# Shaping an antibody against YmgB/AriR

The surface we are looking at is a mostly helical patch, with a short stretch of adjoining loop, on the biofilm development protein YmgB/AriR from Cyanophyceae. The binder modelled over it was an antibody Fv with a heavy and a light chain.

Here is the target: MRTSPNQSNLTISQIVERIVSSGKLARREHLMLTSAILSDDKISEEERYQINRVFDYLQTGRLKFVD

And here is the starting antibody: VH: QVQLVQSGAEVKKPGASVKVSCKASGYTFTDAYINWVRQAPRQGLEWMGMIDADDGFTRYAQKFKDRVTMTRDTSTSTVYMELSSLRSEDTAVYYCARRPSEYAYNPLDYWGQGTLVTVSS VL: DIVMTQTPLSLSVTPGQPASISCRSSESLLNDYGLTMLYWYLHKPGQPPQLLIYLVSNRASGVPDRFSGSGSGTDFTLKISRVEAEDVGVYYCMQHTQGPITFGGGTKVEIK

In silico complex, binder last:
């Protein structure tokens, strides 16, 4: 169970948790996460792990694009 | 140390069902998908589907989706694959294979020994 | 579904000679975050399939360096620099860039 963050300070982890729990992904969010992981040396190992959760759900058909 | 042990060979008649078990040990059972792959005589490897051992989510190959059911029992660390309405074309060796769920790029890294299912009249 | 096509269907190789196996995918296997999820497996008689190469070119633990993988996009190659008797079996490429997992049709390698 993730903590409830201040909305002005949403992290990659918080965004990922919303996506995984809802099963819904906006194309803008997908672009953001893709851009983040392609900037490899600028993200933490925890952030990489969280982004991989979204990609696992896409790969296995658990997510729908909402737009 | 990781081990997947499958149930023994089965002989079935057309129209019957078969349920193959795959017992996992040597890792945290809920940290991986279990995939099922079969090989018919003189044929290649054919992916049948997968189950997330954590929450039971399944996805099946289109060819099998009307006839296959995959379940798991976390208390025994065991996955089951049931194939119904068997035909002679379903004669094959059936494998379970682990894919760790931590990263989407993890391979099918450990395989069971295989279970021969023979369908004949 | 991504279709994987292997050539040749079989190889008969003199021991010590090289072998090359081609795998072609119906779509690019480069995913959105820069990984190409292309794998090679060896299925020896009487054993379950074993992983040889992951992510195009990385040898799995314990796999001899005579095995190498290469390729990008839709075209991939497995090479065995000097085939040995223990290399006999059927080689499969596999992709998981896009679900569902799909395998190539296999390439049987024999010693002549």
């Amino acid at each position: 169970m993730r903590t409830s963050p201040n909305q002005s300070n949403l992290t990659i982890s918080q965004i990922v948790e919303r996506i995984v729990s809802s099963g819904k992904l906006a194309r803008r969010e997908h672009l953001m996460l893709t851009s983040a992981i392609l900037s490899d040396d600028k993200i933490s190992e925890e952030e990489r792990y969280q982004i991989n959760r979204v990609f696992d759900y896409l790969q296995t058909g658990r997510l729908k694009f909402v737009d | 140390q990781v081990q997947l042990v499958q149930s023994g060979a089965e002989v079935k008649k057309p129209g019957a069902s078969v349920k193959v078990s795959c017992k996992a040990s040597g890792y945290t059972f809920t940290d991986a998908y279990i995939n099922w792959v079969r090989q018919a005589p003189r044929q290649g490897l054919e992916w049948m589907g997968m189950i997330d051992a954590d929450d039971g989510f399944t996805r099946y190959a289109q060819k099998f989706k009307d006839r296959v059911t995959m379940t798991r029992d976390t208390s025994t660390s065991t996955v089951y694959m049931e194939l119904s309405s068997l035909r002679s074309e379903d004669t094959a060796v059936y494998y379970c294979a682990r894919r760790p769920s931590e990263y989407a790029y993890n391979p099918l890294d450990y395989w069971g020994q295989g279970t021969l299912v023979t369908v004949s009249s | 579904d991504i279709v994987m096509t292997q050539t040749p269907l079989s190889l008969s190789v003199t021991p010590g000679q090289p072998a090359s196996i081609s795998c072609r995918s119906s779509e690019s296997l480069l995913n959105d975050y820069g990984l190409t999820m292309l794998y090679w497996y060896l299925h020896k008689p009487g054993q379950p399939p074993q992983l040889l190469i992951y992510l195009v070119s990385n040898r799995a633990s314990g796999v001899p360096d005579r095995f190498s993988g290469s390729g990008s996009g839709t075209d991939f190659t497995l090479k065995i620099s000097r085939v040995e008797a223990e290399d006999v079996g059927v080689y499969y490429c596999m992709q998981h860039t896009q679900g569902p997992i799909t395998f190539g049709g296999g390439t049987k390698v024999e010693i002549k």

Every structure was a computed model, and every binding outcome a prediction drawn from such models, with nothing measured. Residues are numbered sequentially along each chain, not by an antibody convention. Each candidate was made from the best design so far, the incumbent, and compared with it.

## The heavy chain's first two loops, with light CDR-L3

We begin with heavy D55S/light G99A, for which predicted affinity went down. The pair removed a negative charge from CDR-H2 and added a methyl group to a CDR-L3 glycine. Neither this candidate nor the starting antibody could be placed reliably on the target, so contacts offered no explanation.

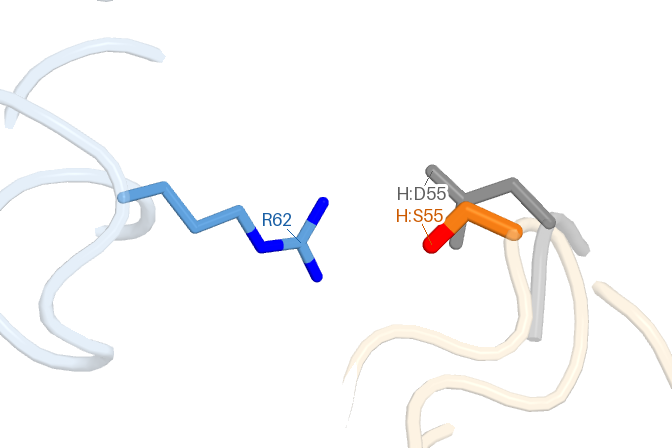
Heavy D55S beside target R62, with the old side chain in gray, the new one in orange and target residues in blue. These views use one predicted model apiece and draw its polar contacts as dashes; the text goes by what most predictions agree on, which may be fewer bonds.

With heavy Y33W, the antibody's predicted affinity for the target fell. A CDR-H1 tyrosine had traded its phenol for a larger indole, and the binding arrangement remained uncertain.

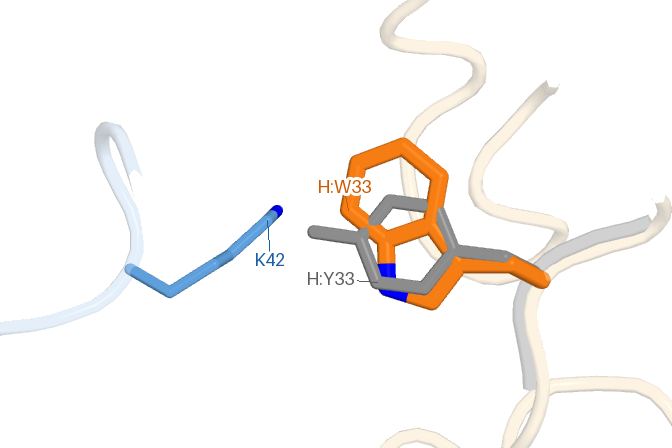
Heavy Y33W near target K42, with the old binder laid onto the new pose.

When the antibody carried heavy F57A, its complex was predicted to form less readily. Alanine stripped an aromatic ring from CDR-H2. That may have cost packing surface, although there was no dependable pose to check.

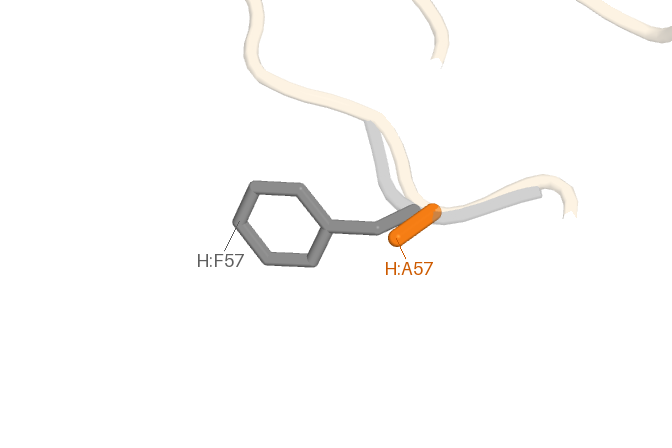
Heavy F57A, with the old binder laid onto the new pose and no target residue close enough to draw.

Following heavy Y33N/D55N, the antibody was expected to bind less tightly. A ring and a charge had both become neutral amides. Their effects could not be separated, the placement stayed unresolved, and the starting antibody remained the incumbent.

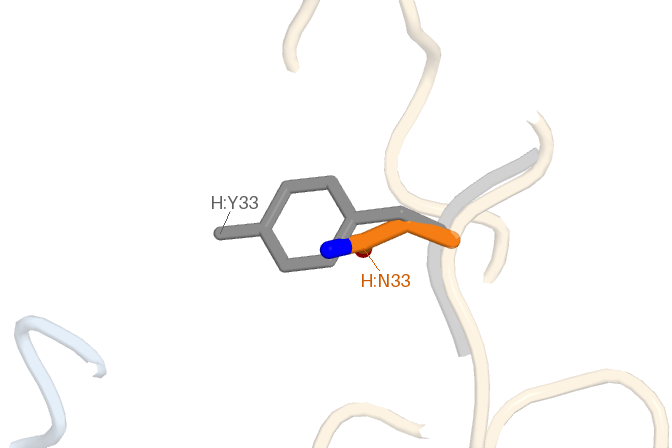
Heavy Y33N, with the old binder laid onto the new pose and no target residue within drawing distance.

Relative to the incumbent, heavy F57W made the antibody a better predicted binder, and the mutation was carried forward. Now there was a credible pose, in which the CDR-H2 tryptophan lay against target T60 and R62, where helix gives way to loop. An indole offers a broader face than phenylalanine does, which plausibly suited the threonine's methyl group and the long arginine side chain.

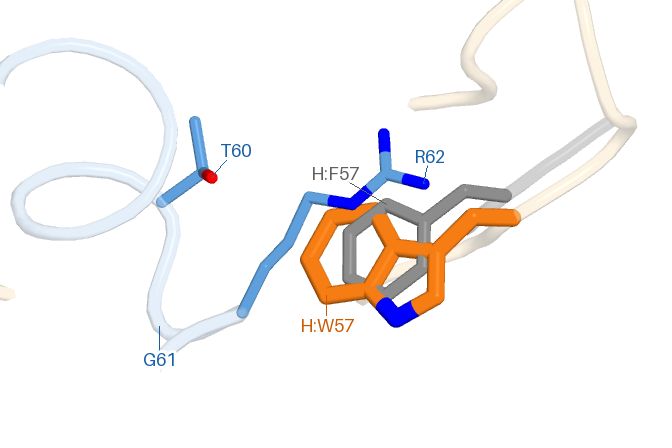
Heavy F57W with target T60, G61 and R62.

## Around target D56, T60 and R62

The next change was heavy Y33W on this new background, and the predicted hold became far looser. Heavy Y33 had hydrogen-bonded to target D56 while resting against D56 and T60. With tryptophan, the pose was no longer trustworthy. The bulkier ring probably could not put a hydrogen-bond donor where the hydroxyl had been.

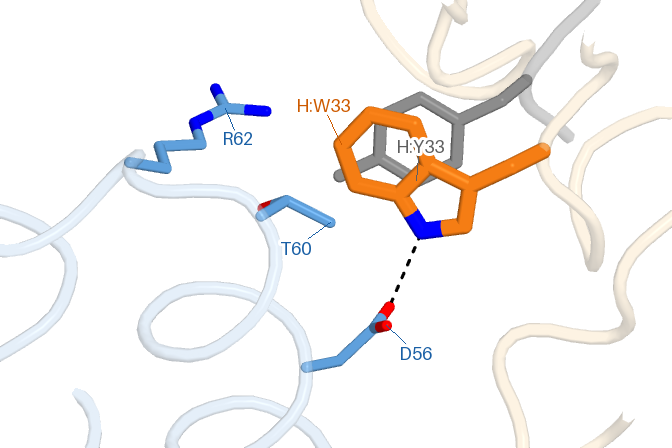
Heavy Y33W with target D56, T60 and R62.

For heavy D55L/Y103N, predicted affinity went sharply down. Heavy D55 had formed a salt bridge with target R62, and heavy Y103, in CDR-H3, had leaned on target N52. Leucine could not pair with a charge, asparagine had no ring, and no clear pose remained. Either loss might have been responsible.

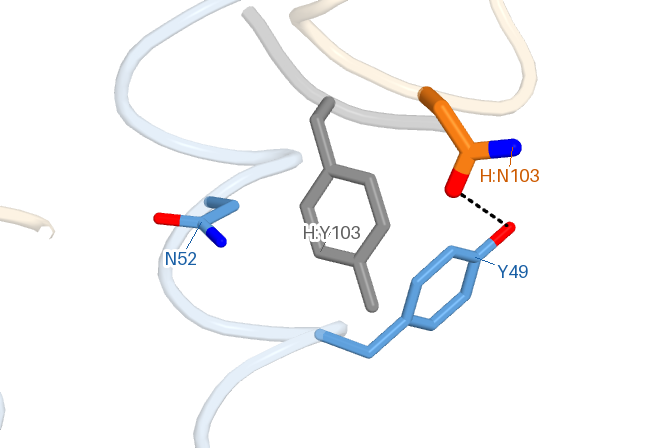
Heavy Y103N with target Y49 and N52.

With heavy Y33T, computed affinity fell. Threonine kept a hydroxyl, but presumably on too short a side chain to reach target D56 or cover T60 as tyrosine had. The model gave no firm placement.

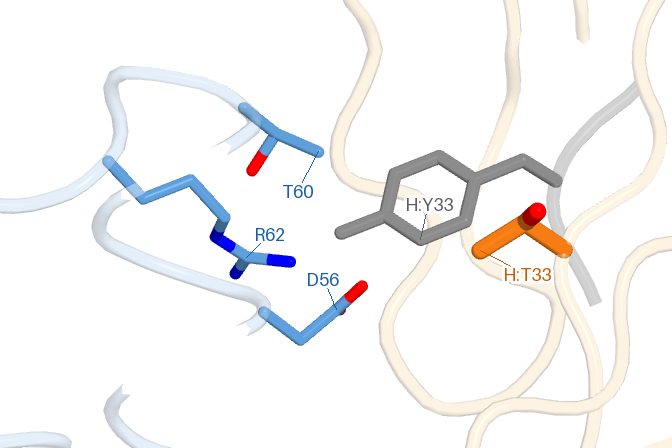
Heavy Y33T with target D56, T60 and R62.

Once the antibody underwent heavy Y33R/W57T, the complex was expected to form far less readily. Two rings that had flanked target T60 were gone, along with the tyrosine hydroxyl that met target D56, and the pose became doubtful. This candidate alone could not divide the blame.

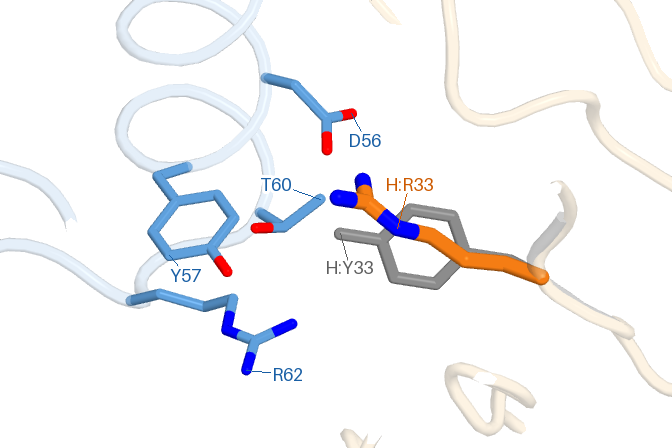
Heavy Y33R with target D56, Y57, T60 and R62, the variant laid onto the earlier design's pose.

## CDR-L1 at target H30

Following light D32K, the antibody was predicted to bind far less tightly. The aspartate had sat against target H30, whereas the lysine variant had no reliable position. A longer, positive side chain may have been unwelcome beside the histidine, though that contact hardly explained so large a drop.

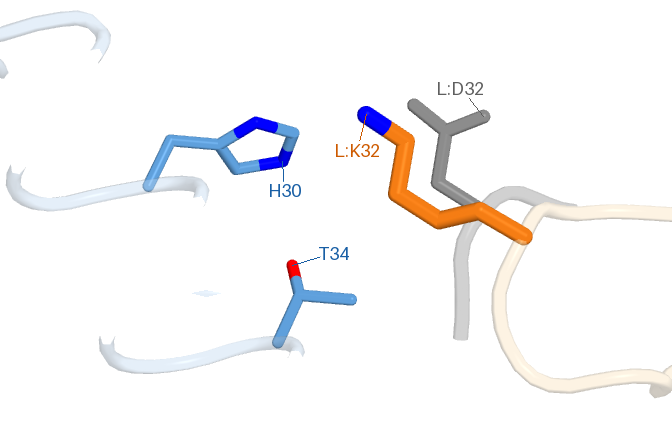
Light D32K with target H30 and T34.

## The heavy chain's aromatic residues

Compared with the incumbent, heavy W57D made a far poorer predicted binder. You might expect aspartate to pair with target R62, but no convincing pose replaced the tryptophan's packing against T60 and R62. Taken with the alanine and phenylalanine results, this suggested that broad aromatic surface mattered more here than complementary charge.

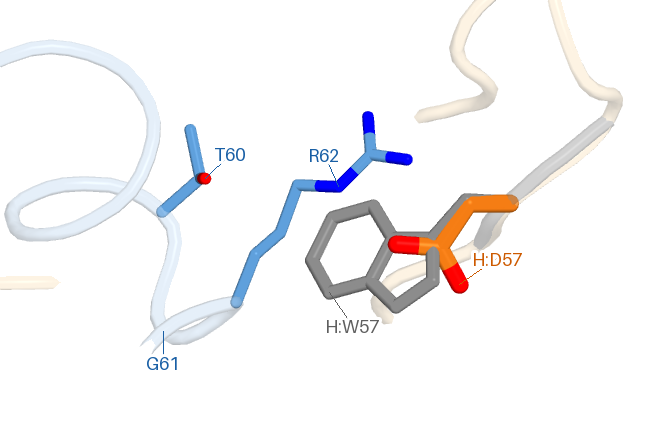
Heavy W57D with target T60, G61 and R62, the variant laid onto the earlier design's pose.

Then came heavy R in place of Y33, that is, Y33R alone, and the modelled hold was far looser. Arginine could in principle have paired with target D56, the tyrosine's hydrogen-bond partner, yet the antibody found no settled placement. Since tryptophan and threonine had also lost ground, the position seemed to need tyrosine's particular shape and hydroxyl.

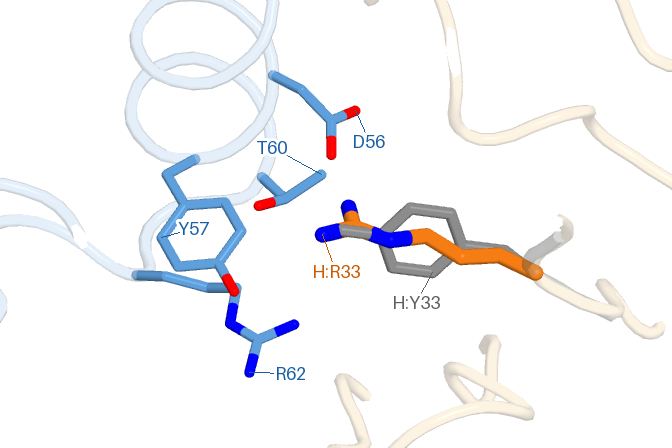
Heavy Y33R among target D56, Y57, T60 and R62, the variant laid onto the earlier design's pose.

For heavy D55Q/Y105F, the affinity prediction was steeply down. Glutamine removed the charge that had bridged to target R62, while heavy Y105 in CDR-H3 had made no consistent target contact. The new pose was uncertain. Every candidate that replaced heavy D55 had fared worse, but always with a second mutation, and here the hydroxyl of heavy Y105 might have supported its own loop.

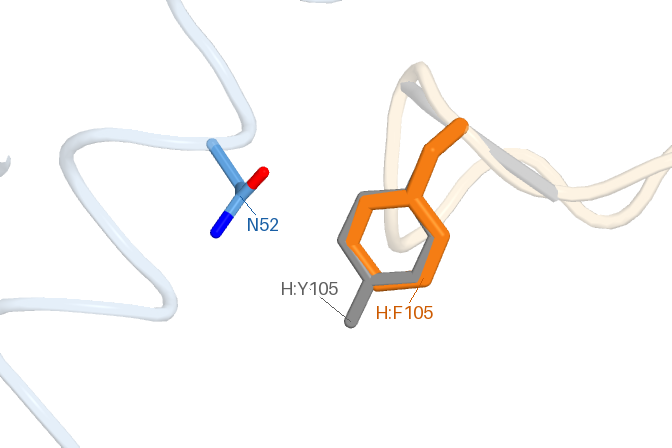
Heavy Y105F with target N52, the variant laid onto the earlier design's pose.

## The helical face around target F55

With light Y33M, predicted affinity stayed about where it was, and the incumbent was retained. This CDR-L1 tyrosine had hydrogen-bonded to target H30 and nestled against H30, T34, I37 and F55. Methionine touched target N52 and F55, while light G99 gained a backbone-to-backbone hydrogen bond with target Q59. The gains and losses may have balanced.

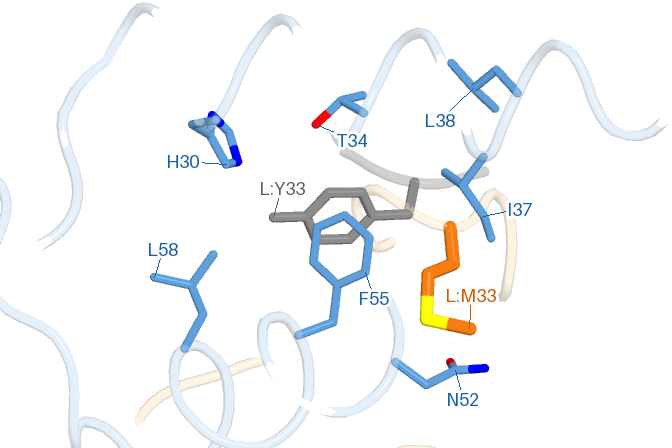
Light Y33M with target H30, T34, I37, L38, N52, F55 and L58.

When the antibody took on heavy A104Y, its complex was predicted to form more readily, and this candidate became the incumbent. Like alanine, the CDR-H3 tyrosine met target F55 and D56 and made a backbone hydrogen bond to Q59. Elsewhere, light Y33 lost touch with target I37, and light H96 lost its backbone hydrogen bond to target Q59. The contact partners therefore did not explain the gain, though the ring may have filled the same site more fully.

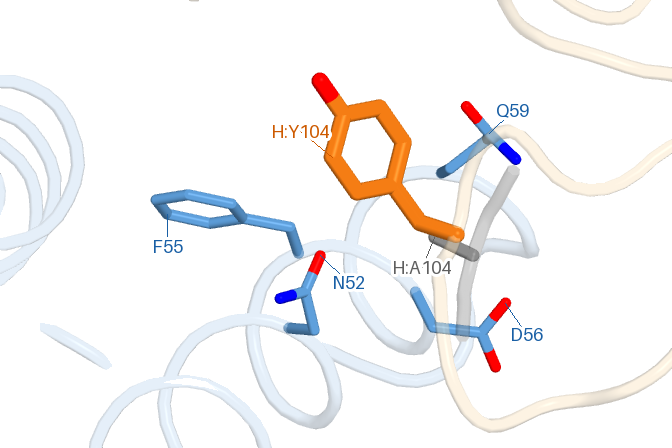
Heavy A104Y with target N52, F55, D56 and Q59.

Following light Y33I/T97Y, the antibody was expected to bind more tightly, and both mutations were kept. Light I33 gave up the tyrosine's contacts with target H30 and T34 and settled against I37, L38 and F55, a hydrophobic patch suited to a branched, nonpolar side chain. Light position 97, in CDR-L3, only grazed target Q59 before and after. Heavy S101, E102 and Y104 gained backbone hydrogen bonds to target N52, while light H96 lost a hydrogen bond to target Q59. Neither mutation was tested alone, so the credit belonged to the pair.

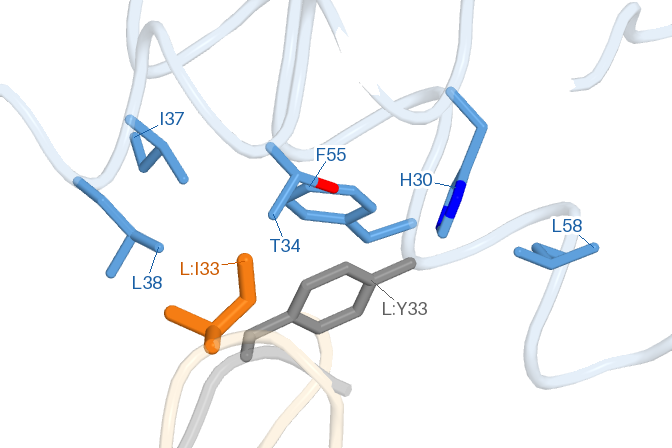
Light Y33I with target H30, T34, I37, L38, F55 and L58.

## The whole interface

The best design overall carried heavy F57W/A104Y and light Y33I/T97Y. It was predicted to bind far better than the starting antibody, with moderate confidence in the modelled interface.

Here is its sequence: VH: QVQLVQSGAEVKKPGASVKVSCKASGYTFTDAYINWVRQAPRQGLEWMGMIDADDGWTRYAQKFKDRVTMTRDTSTSTVYMELSSLRSEDTAVYYCARRPSEYYYNPLDYWGQGTLVTVSS VL: DIVMTQTPLSLSVTPGQPASISCRSSESLLNDIGLTMLYWYLHKPGQPPQLLIYLVSNRASGVPDRFSGSGSGTDFTLKISRVEAEDVGVYYCMQHYQGPITFGGGTKVEIK

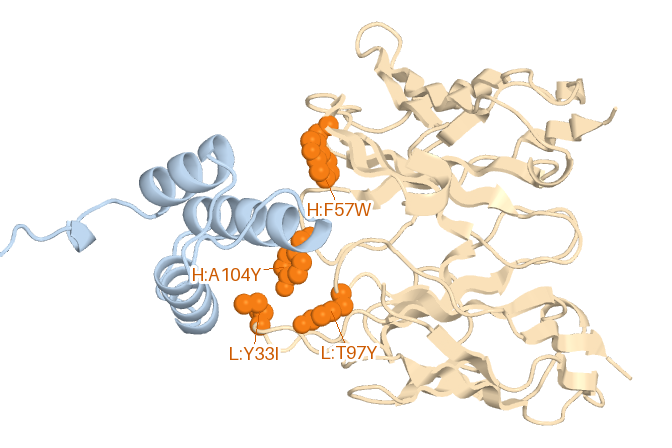
The final complex, with the target in pale blue, the binder in pale orange and the side chains that differ from the start as orange spheres.

So what did this target want? Around target D56, T60 and R62, the predictions favored particular aromatics: tyrosine at heavy 33 to hydrogen-bond with D56, and tryptophan at heavy 57 to cover T60 and R62. Complementary charges surrounded them in the final model, with heavy D52 and D55 pairing with target R62, and heavy R99 with target D56.

Around target F55, the predictions favored tyrosine over alanine at heavy 104, and hydrophobic isoleucine at light 33 when accompanied by light Y97. Backbone hydrogen bonds tied CDR-H3 to target N52, and heavy Y104, light H96 and light G99 to target Q59.

The predictions argued against lysine at light 32 and, less certainly, against neutralizing heavy D55. Most consistently, they argued against replacing the tyrosine at heavy 33 or shrinking the tryptophan at heavy 57, even when the replacement offered a charge that looked like a match for the target.